Designing a nanobody against a bacterial AraC family transcriptional regulator

Target sequence: MSAELLIAERFALDDLSFVEMVVWQLEAPVAGCEHALKYRLAYVIEGRCVVRYDNEAGKGDHRHIGGREMQYTFRSLDALQIDFWSDVSEREARK

Starting nanobody, numbered sequentially along the chain: QVQLVESGGGLVQPGRSLRLSCAASGYGGRIYVMAWYRQAPGKQRELVASITIFGATDYADSVKGRFTISRDNGKNTVYLQMNSLKPEDTAVYYCNVFGSNYWGQGTQVTVSS

A model of the two together, with the target as the first chain:
Amino acid sequence: MSAELLIAERFALDDLSFVEMVVWQLEAPVAGCEHALKYRLAYVIEGRCVVRYDNEAGKGDHRHIGGREMQYTFRSLDALQIDFWSDVSEREARK
Amino acid sequence: QVQLVESGGGLVQPGRSLRLSCAASGYGGRIYVMAWYRQAPGKQRELVASITIFGATDYADSVKGRFTISRDNGKNTVYLQMNSLKPEDTAVYYCNVFGSNYWGQGTQVTVSS
Repeated sequence: MSAELLIAERFALDDLSFVEMVVWQLEAPVAGCEHALKYRLAYVIEGRCVVRYDNEAGKGDHRHIGGREMQYTFRSLDALQIDFWSDVSEREARK
Repeated sequence: QVQLVESGGGLVQPGRSLRLSCAASGYGGRIYVMAWYRQAPGKQRELVASITIFGATDYADSVKGRFTISRDNGKNTVYLQMNSLKPEDTAVYYCNVFGSNYWGQGTQVTVSS
């Protein structure tokens, strides 16, 4: 299955935290999804992943917040980024 | 003290355009997501458009293709270009930083012939 890399970025937010975003466009739907964007967006503080959005495990679109896993309703690549950065923004405000 | 100041509202005829601005001040860190909301009389406040620090945007279906959100990260300012205005766009428009509970006074937009 061929894939096109759309996003591969890593951003340090400070000395102890960073964001990593990887998004691929597939030629067929991602396993467990009705769309063809395979992704992993992660917010990490002191080596711990605090927020993660991914669909790589064949379980469809999922959102992980502080160890809790929940189903995520995918709307678009842009909406995914908004949703992820909104969670990051909320957690950054609590630091 | 965190402040959000909206401006650029007014009374305009249907089909015309307005550009709203919102300046955020007093925020102690980077602002990752900014958004515009609106509230019409007797209705709940609704999300209109949002934008990340890197420029990804999302829009309510009712404004797609007519409204454009943008931001100037150096000024912590968000803009809303509103084209092809309709009477149903009449509302008080507010900006907000996601993850905060701070709201400004808003700016009134009235679309009427």

All structures and outcomes here are computed predictions, untested by experiment.

Problem: Binder R30, in CDR1, hydrogen-bonds to the backbone of target L13. Is the R30L mutant predicted to bind better than the starting design?

Solution: No, far worse, with no reliable pose. Leucine's side chain cannot donate hydrogen bonds, which may leave this loop unanchored.

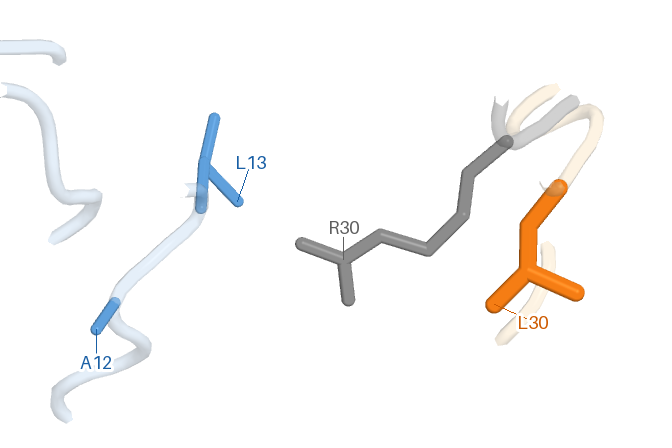
R30L overlaid on the earlier pose near target A12 and L13, with the old side chain gray, the new one orange and target residues blue. The close-ups each come from a single predicted structure, whose polar contacts are dashed; the text counts only contacts that most of the models share.

Problem: Binder I51, in CDR2, only grazes target I82. Determine whether predicted binding rises when I51Q is paired with R30G, at the residue that bonds to target L13.

Solution: No, it falls. Q51 still grazes I82, while G30 makes no lasting contact. Losing arginine is the likelier cause, though the edits are not separated.

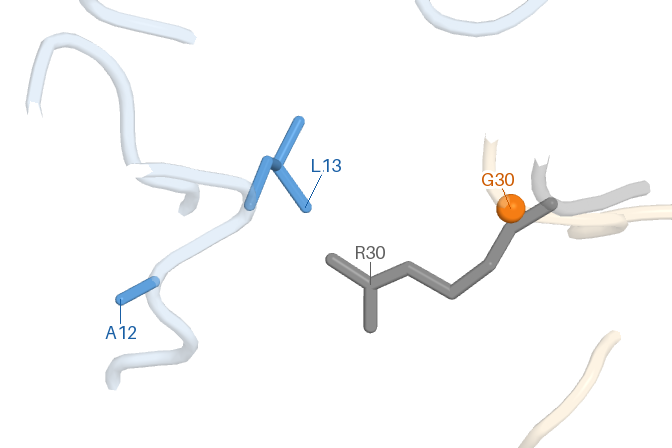
R30G near target A12 and L13.

Problem: Binder F98, in CDR3, rests on target S86 and hydrogen-bonds through its backbone to S89. Does F98L outperform the starting design in the prediction?

Solution: No, they perform alike, and the starting design stays. Leucine keeps both contacts, so the ring seems dispensable. Binder R30 also loses its bond to L13, so that bond alone may not explain arginine's value.

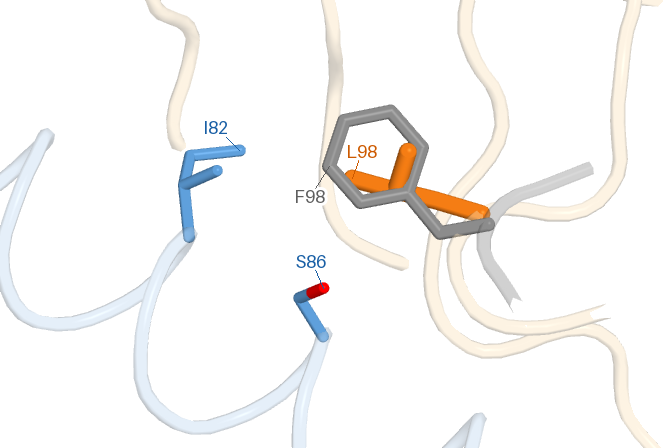
F98L near target I82 and S86.

Problem: In CDR2, binder F54 lies against target F11 and W85, and binder A56 against Q81. Would you call F54L with A56V a predicted gain or loss?

Solution: Seemingly a gain, and both edits carry forward. L54 keeps both aromatic partners, V56 adds target D78, and binder I53 now meets F11 and W85. The branched aliphatic side chains may let the loop fit more closely, though neither edit can be credited alone.

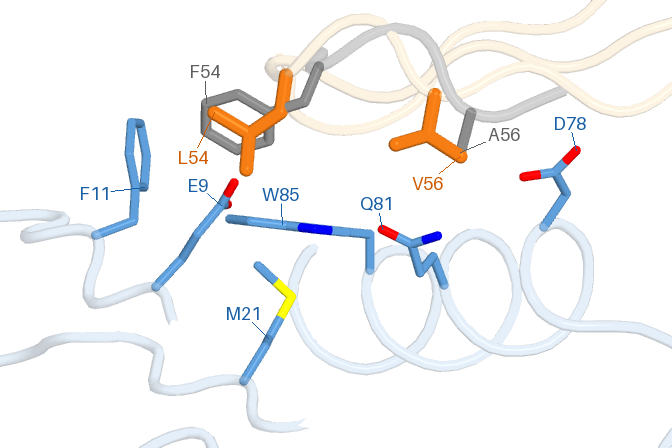
F54L and A56V near target F11, D78, Q81 and W85.

Problem: Binder I53 touches target F11 and W85, and binder D58 forms a salt bridge with target R75. Which way does predicted binding move with I53F and D58Y?

Solution: Sharply downward from the best design so far. Y58 hydrogen-bonds to R75 and touches A79 and I82, but the charge pair is gone. F53 loses F11, and binder R30 lets go of target F11, A12 and L13. Extra bulk may push the binder off that strand.

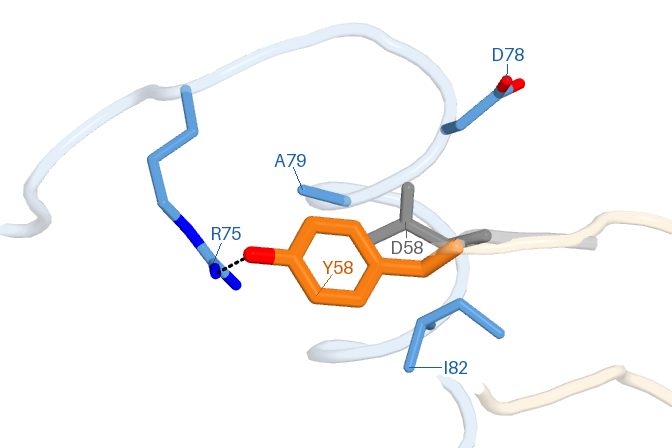
D58Y near target R75, A79 and I82.

Problem: Binder Y32, in CDR1, sits against target L13, W85, S89 and E92. What is the predicted verdict on Y32F?

Solution: Strongly detrimental, with no dependable pose. Only a hydroxyl is removed, which suggests that the ring needs a polar tip near S89 and E92.

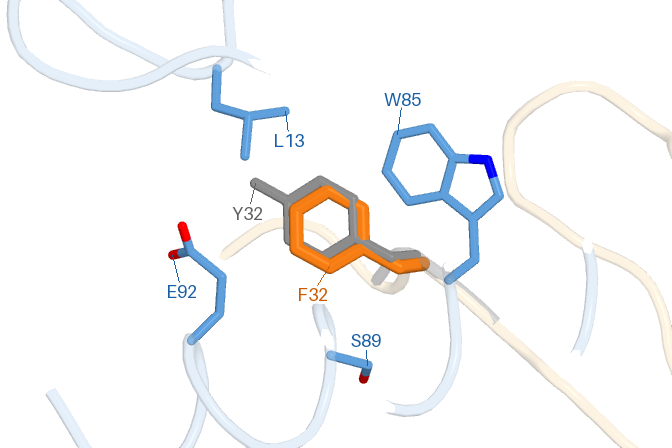
Y32F near target L13, W85, S89 and E92.

Problem: Binder T52 contacts target I82 and W85, and binder I53 contacts F11 and W85. Is the mutant with T52Y and I53Y predicted to be the better binder?

Solution: No, far worse than the best design so far, and its placement is uncertain. Two large rings probably crowd a surface that suits compact side chains.

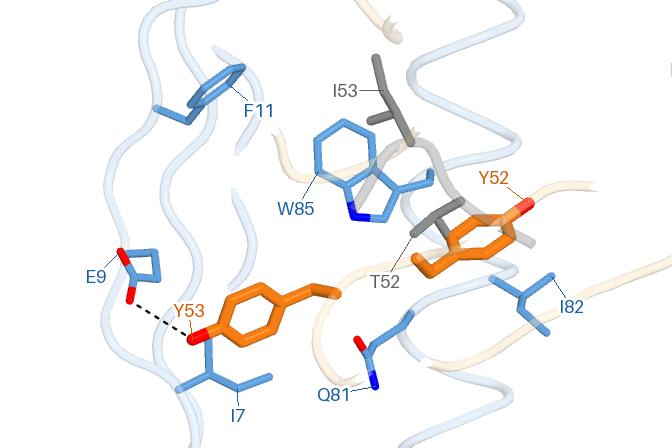
T52Y and I53Y near target F11, I82 and W85.

Problem: Binder G99, in CDR3, only brushes target S89, E90 and A93. Determine whether predicted binding rises after G99R.

Solution: Yes, it rises, and the edit is kept. R99 forms a salt bridge with target D83 and lies against S86, while binder Y32 gains a hydrogen bond to target E92. A long, positive side chain plausibly suits this acidic helix, outweighing some lost contacts with target F11 and A12.

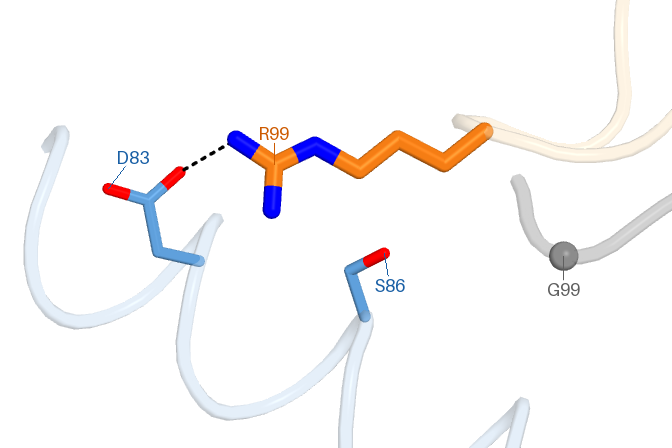
G99R near target D83 and S86, with the old binder overlaid on the new pose.

Problem: Binder R30 holds target L13, and binder R99 pairs with target D83. Does R30L with R99G outperform the best design so far in the prediction?

Solution: No, it underperforms badly and finds no convincing pose. R99G merely restores an earlier design that docked, so R30L is the likely reason the pose is lost.

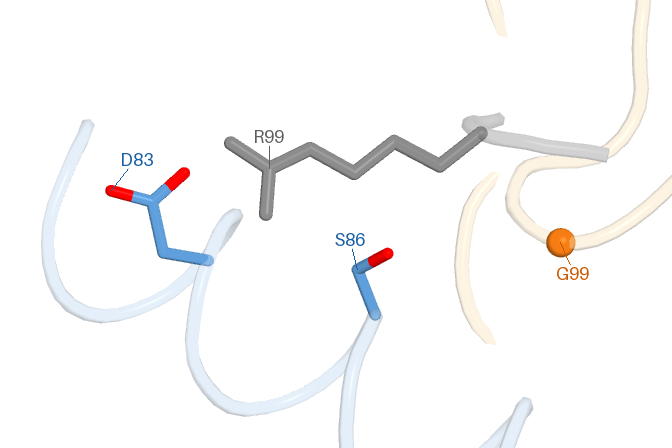
R99G near target D83 and S86, overlaid on the earlier pose.

Problem: Binder S50, in CDR2, touches target I82, and binder F98 touches I82 and S86. Are S50T and F98P together a predicted gain or loss?

Solution: Seemingly a gain, and this mutant becomes the best design so far. T50 stays on I82, which binder D58 now also touches, while P98 only skims S86. Binder R99 trades target D83 for D87 and reaches E90, although it comes near the like-charged R63. Threonine's methyl may improve packing, or proline may stiffen CDR3; the contacts do not decide between them.

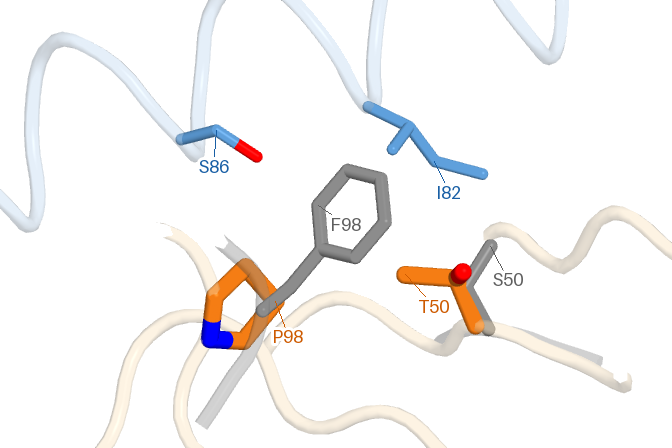
S50T and F98P near target I82 and S86.

Problem: Binder V33, in CDR1, lightly touches target W85, S86 and S89, and binder D58 rests on I82. Which direction does predicted binding take with V33F and D58N?

Solution: Steeply downward. The binder docks differently, with F33 on W85 and N58 over at target A93. The added bulk, the lost charge or both may unseat it.

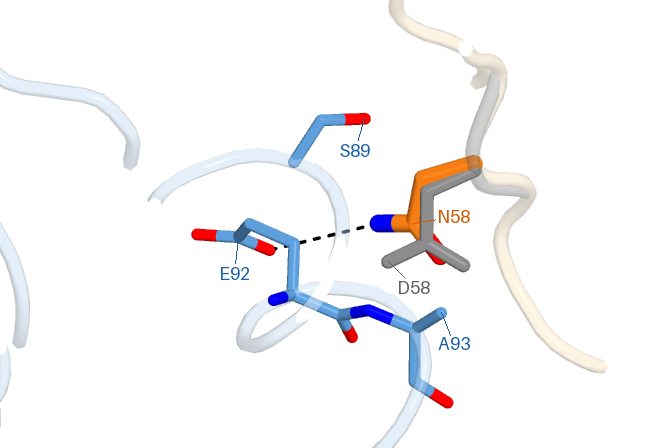
D58N near target S89, E92 and A93, with the old binder overlaid on the new pose.

Problem: Binder R30 now lies on target F11 and hydrogen-bonds to the backbone of A12 and L13, while binder T52 meets I82 and W85. What is the predicted verdict on R30L with T52E?

Solution: Very detrimental, with no trustworthy pose. R30L has had this effect alone, so the cost of placing glutamate against a hydrophobic patch cannot be judged.

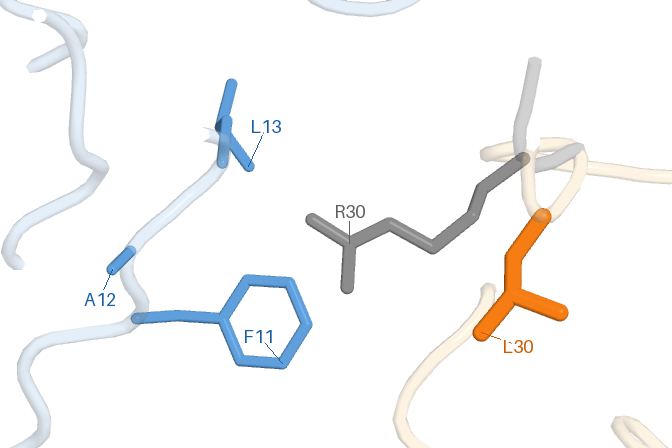
R30L near target F11, A12 and L13, overlaid on the earlier pose.

Problem: Binder V56 touches target D78 and Q81, and binder R99 forms a salt bridge with D87 while contacting S86 and E90. Is the mutant with V56H and R99E predicted to bind better?

Solution: No, far worse, without a settled pose. Target D83, D87 and E90 probably repel the glutamate, and the larger histidine may add to the harm.

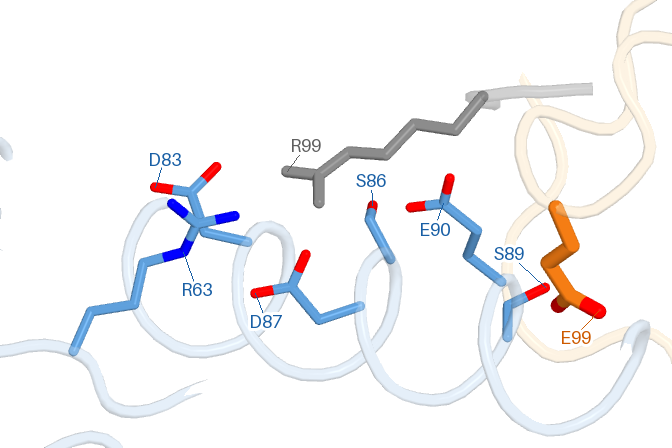
R99E near target R63, D83, D87 and E90, overlaid on the earlier pose.

Problem: Binder Y32 still spans target L13, W85, S89 and E92. Determine whether predicted binding rises after Y32P.

Solution: No, it falls steeply. P32 keeps only W85 and S89, and binder R30 loses its bond to target L13. Proline seems too short to bridge strand and helix, and may distort the loop.

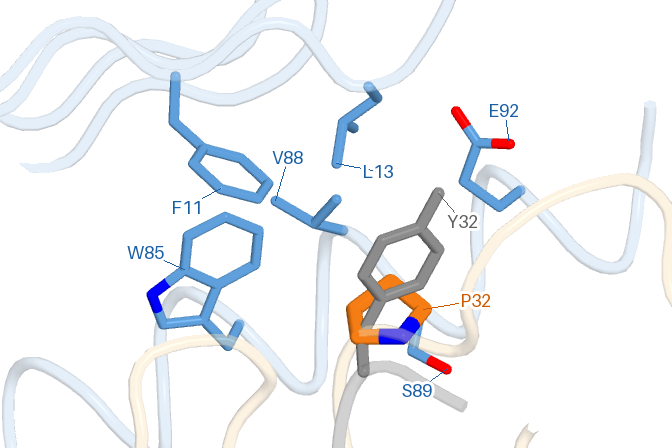
Y32P near target L13, W85, S89 and E92.

Problem: Binder Y32 reaches from target L13 to E92, and binder R99 pairs with target D87. Is Y32H with R99A predicted to outperform the best design so far?

Solution: No, it falls far short. H32 hydrogen-bonds to E92 and keeps W85 and S89 but misses L13, while A99 touches only E90. A polar ring apparently cannot offset both the shorter reach and the lost salt bridge.

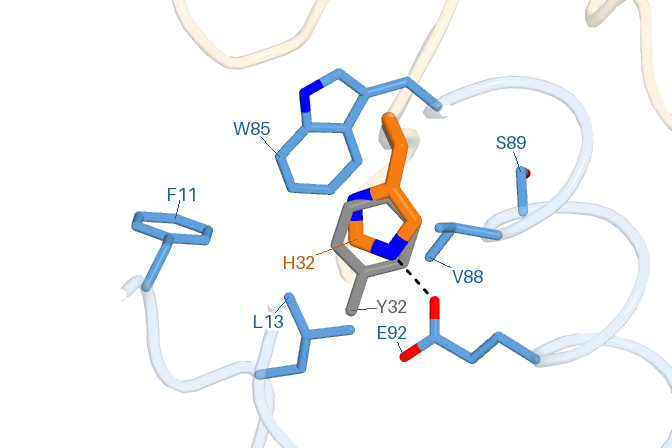
Y32H near target L13, W85, S89 and E92.

Problem: Binder V33 skims target W85, S86 and S89, and binder I53 sits on F11 and W85. Are V33S and I53F a predicted gain or loss?

Solution: Seemingly a large loss. S33 hydrogen-bonds to S86 and binder R99 regains target D83, but F53 again loses F11. That repetition casts suspicion on I53F, though it is never tried alone.

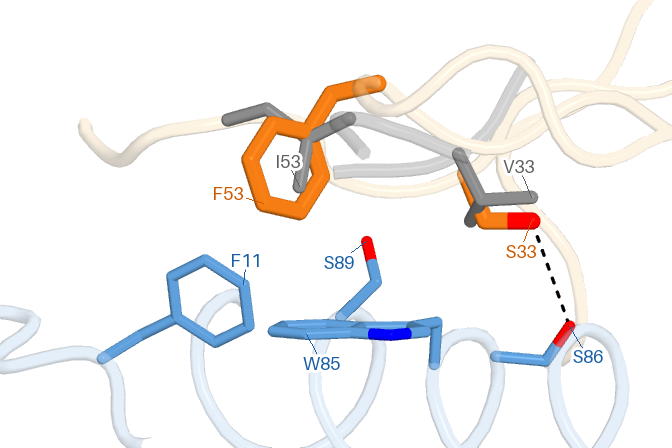
V33S and I53F near target F11, W85 and S86.

The best design overall carries S50T, F54L, A56V, F98P and G99R. It is predicted to bind far better than the start, with a confidently modelled interface.

Final sequence: QVQLVESGGGLVQPGRSLRLSCAASGYGGRIYVMAWYRQAPGKQRELVATITILGVTDYADSVKGRFTISRDNGKNTVYLQMNSLKPEDTAVYYCNVPRSNYWGQGTQVTVSS

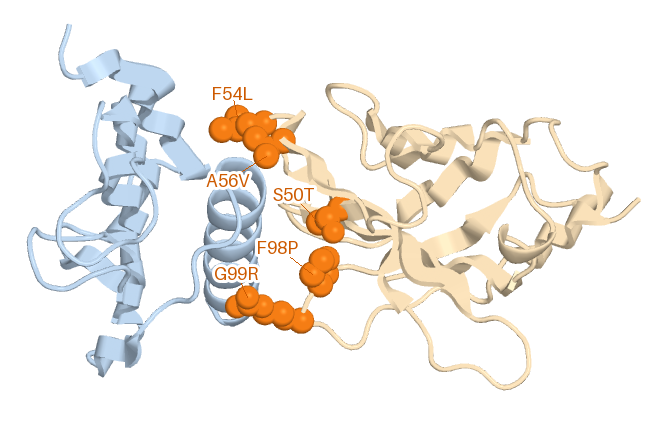
The final complex, with the target pale blue, the binder pale orange and the changed side chains as orange spheres.

The predictions favor a binder that holds both the target's F11 to L13 strand and the helix around W85. In CDR1, they call for arginine at 30 to donate hydrogen bonds to the strand backbone, and tyrosine at 32, with its full length and hydroxyl, to span L13, W85 and E92. In CDR2, they favor compact or aliphatic side chains: T50 and T52 on target I82, I53 and L54 on F11 and W85, and V56 by D78 and Q81. CDR3 does best with arginine at 99 facing the acidic helix, while 98 needs no aromatic ring.

The predictions argue against replacing binder R30 or Y32. On the weaker evidence of paired edits, they also disfavor large rings at 33, 52, 53 and 56, replacing V33 or D58, and a negative charge at 99.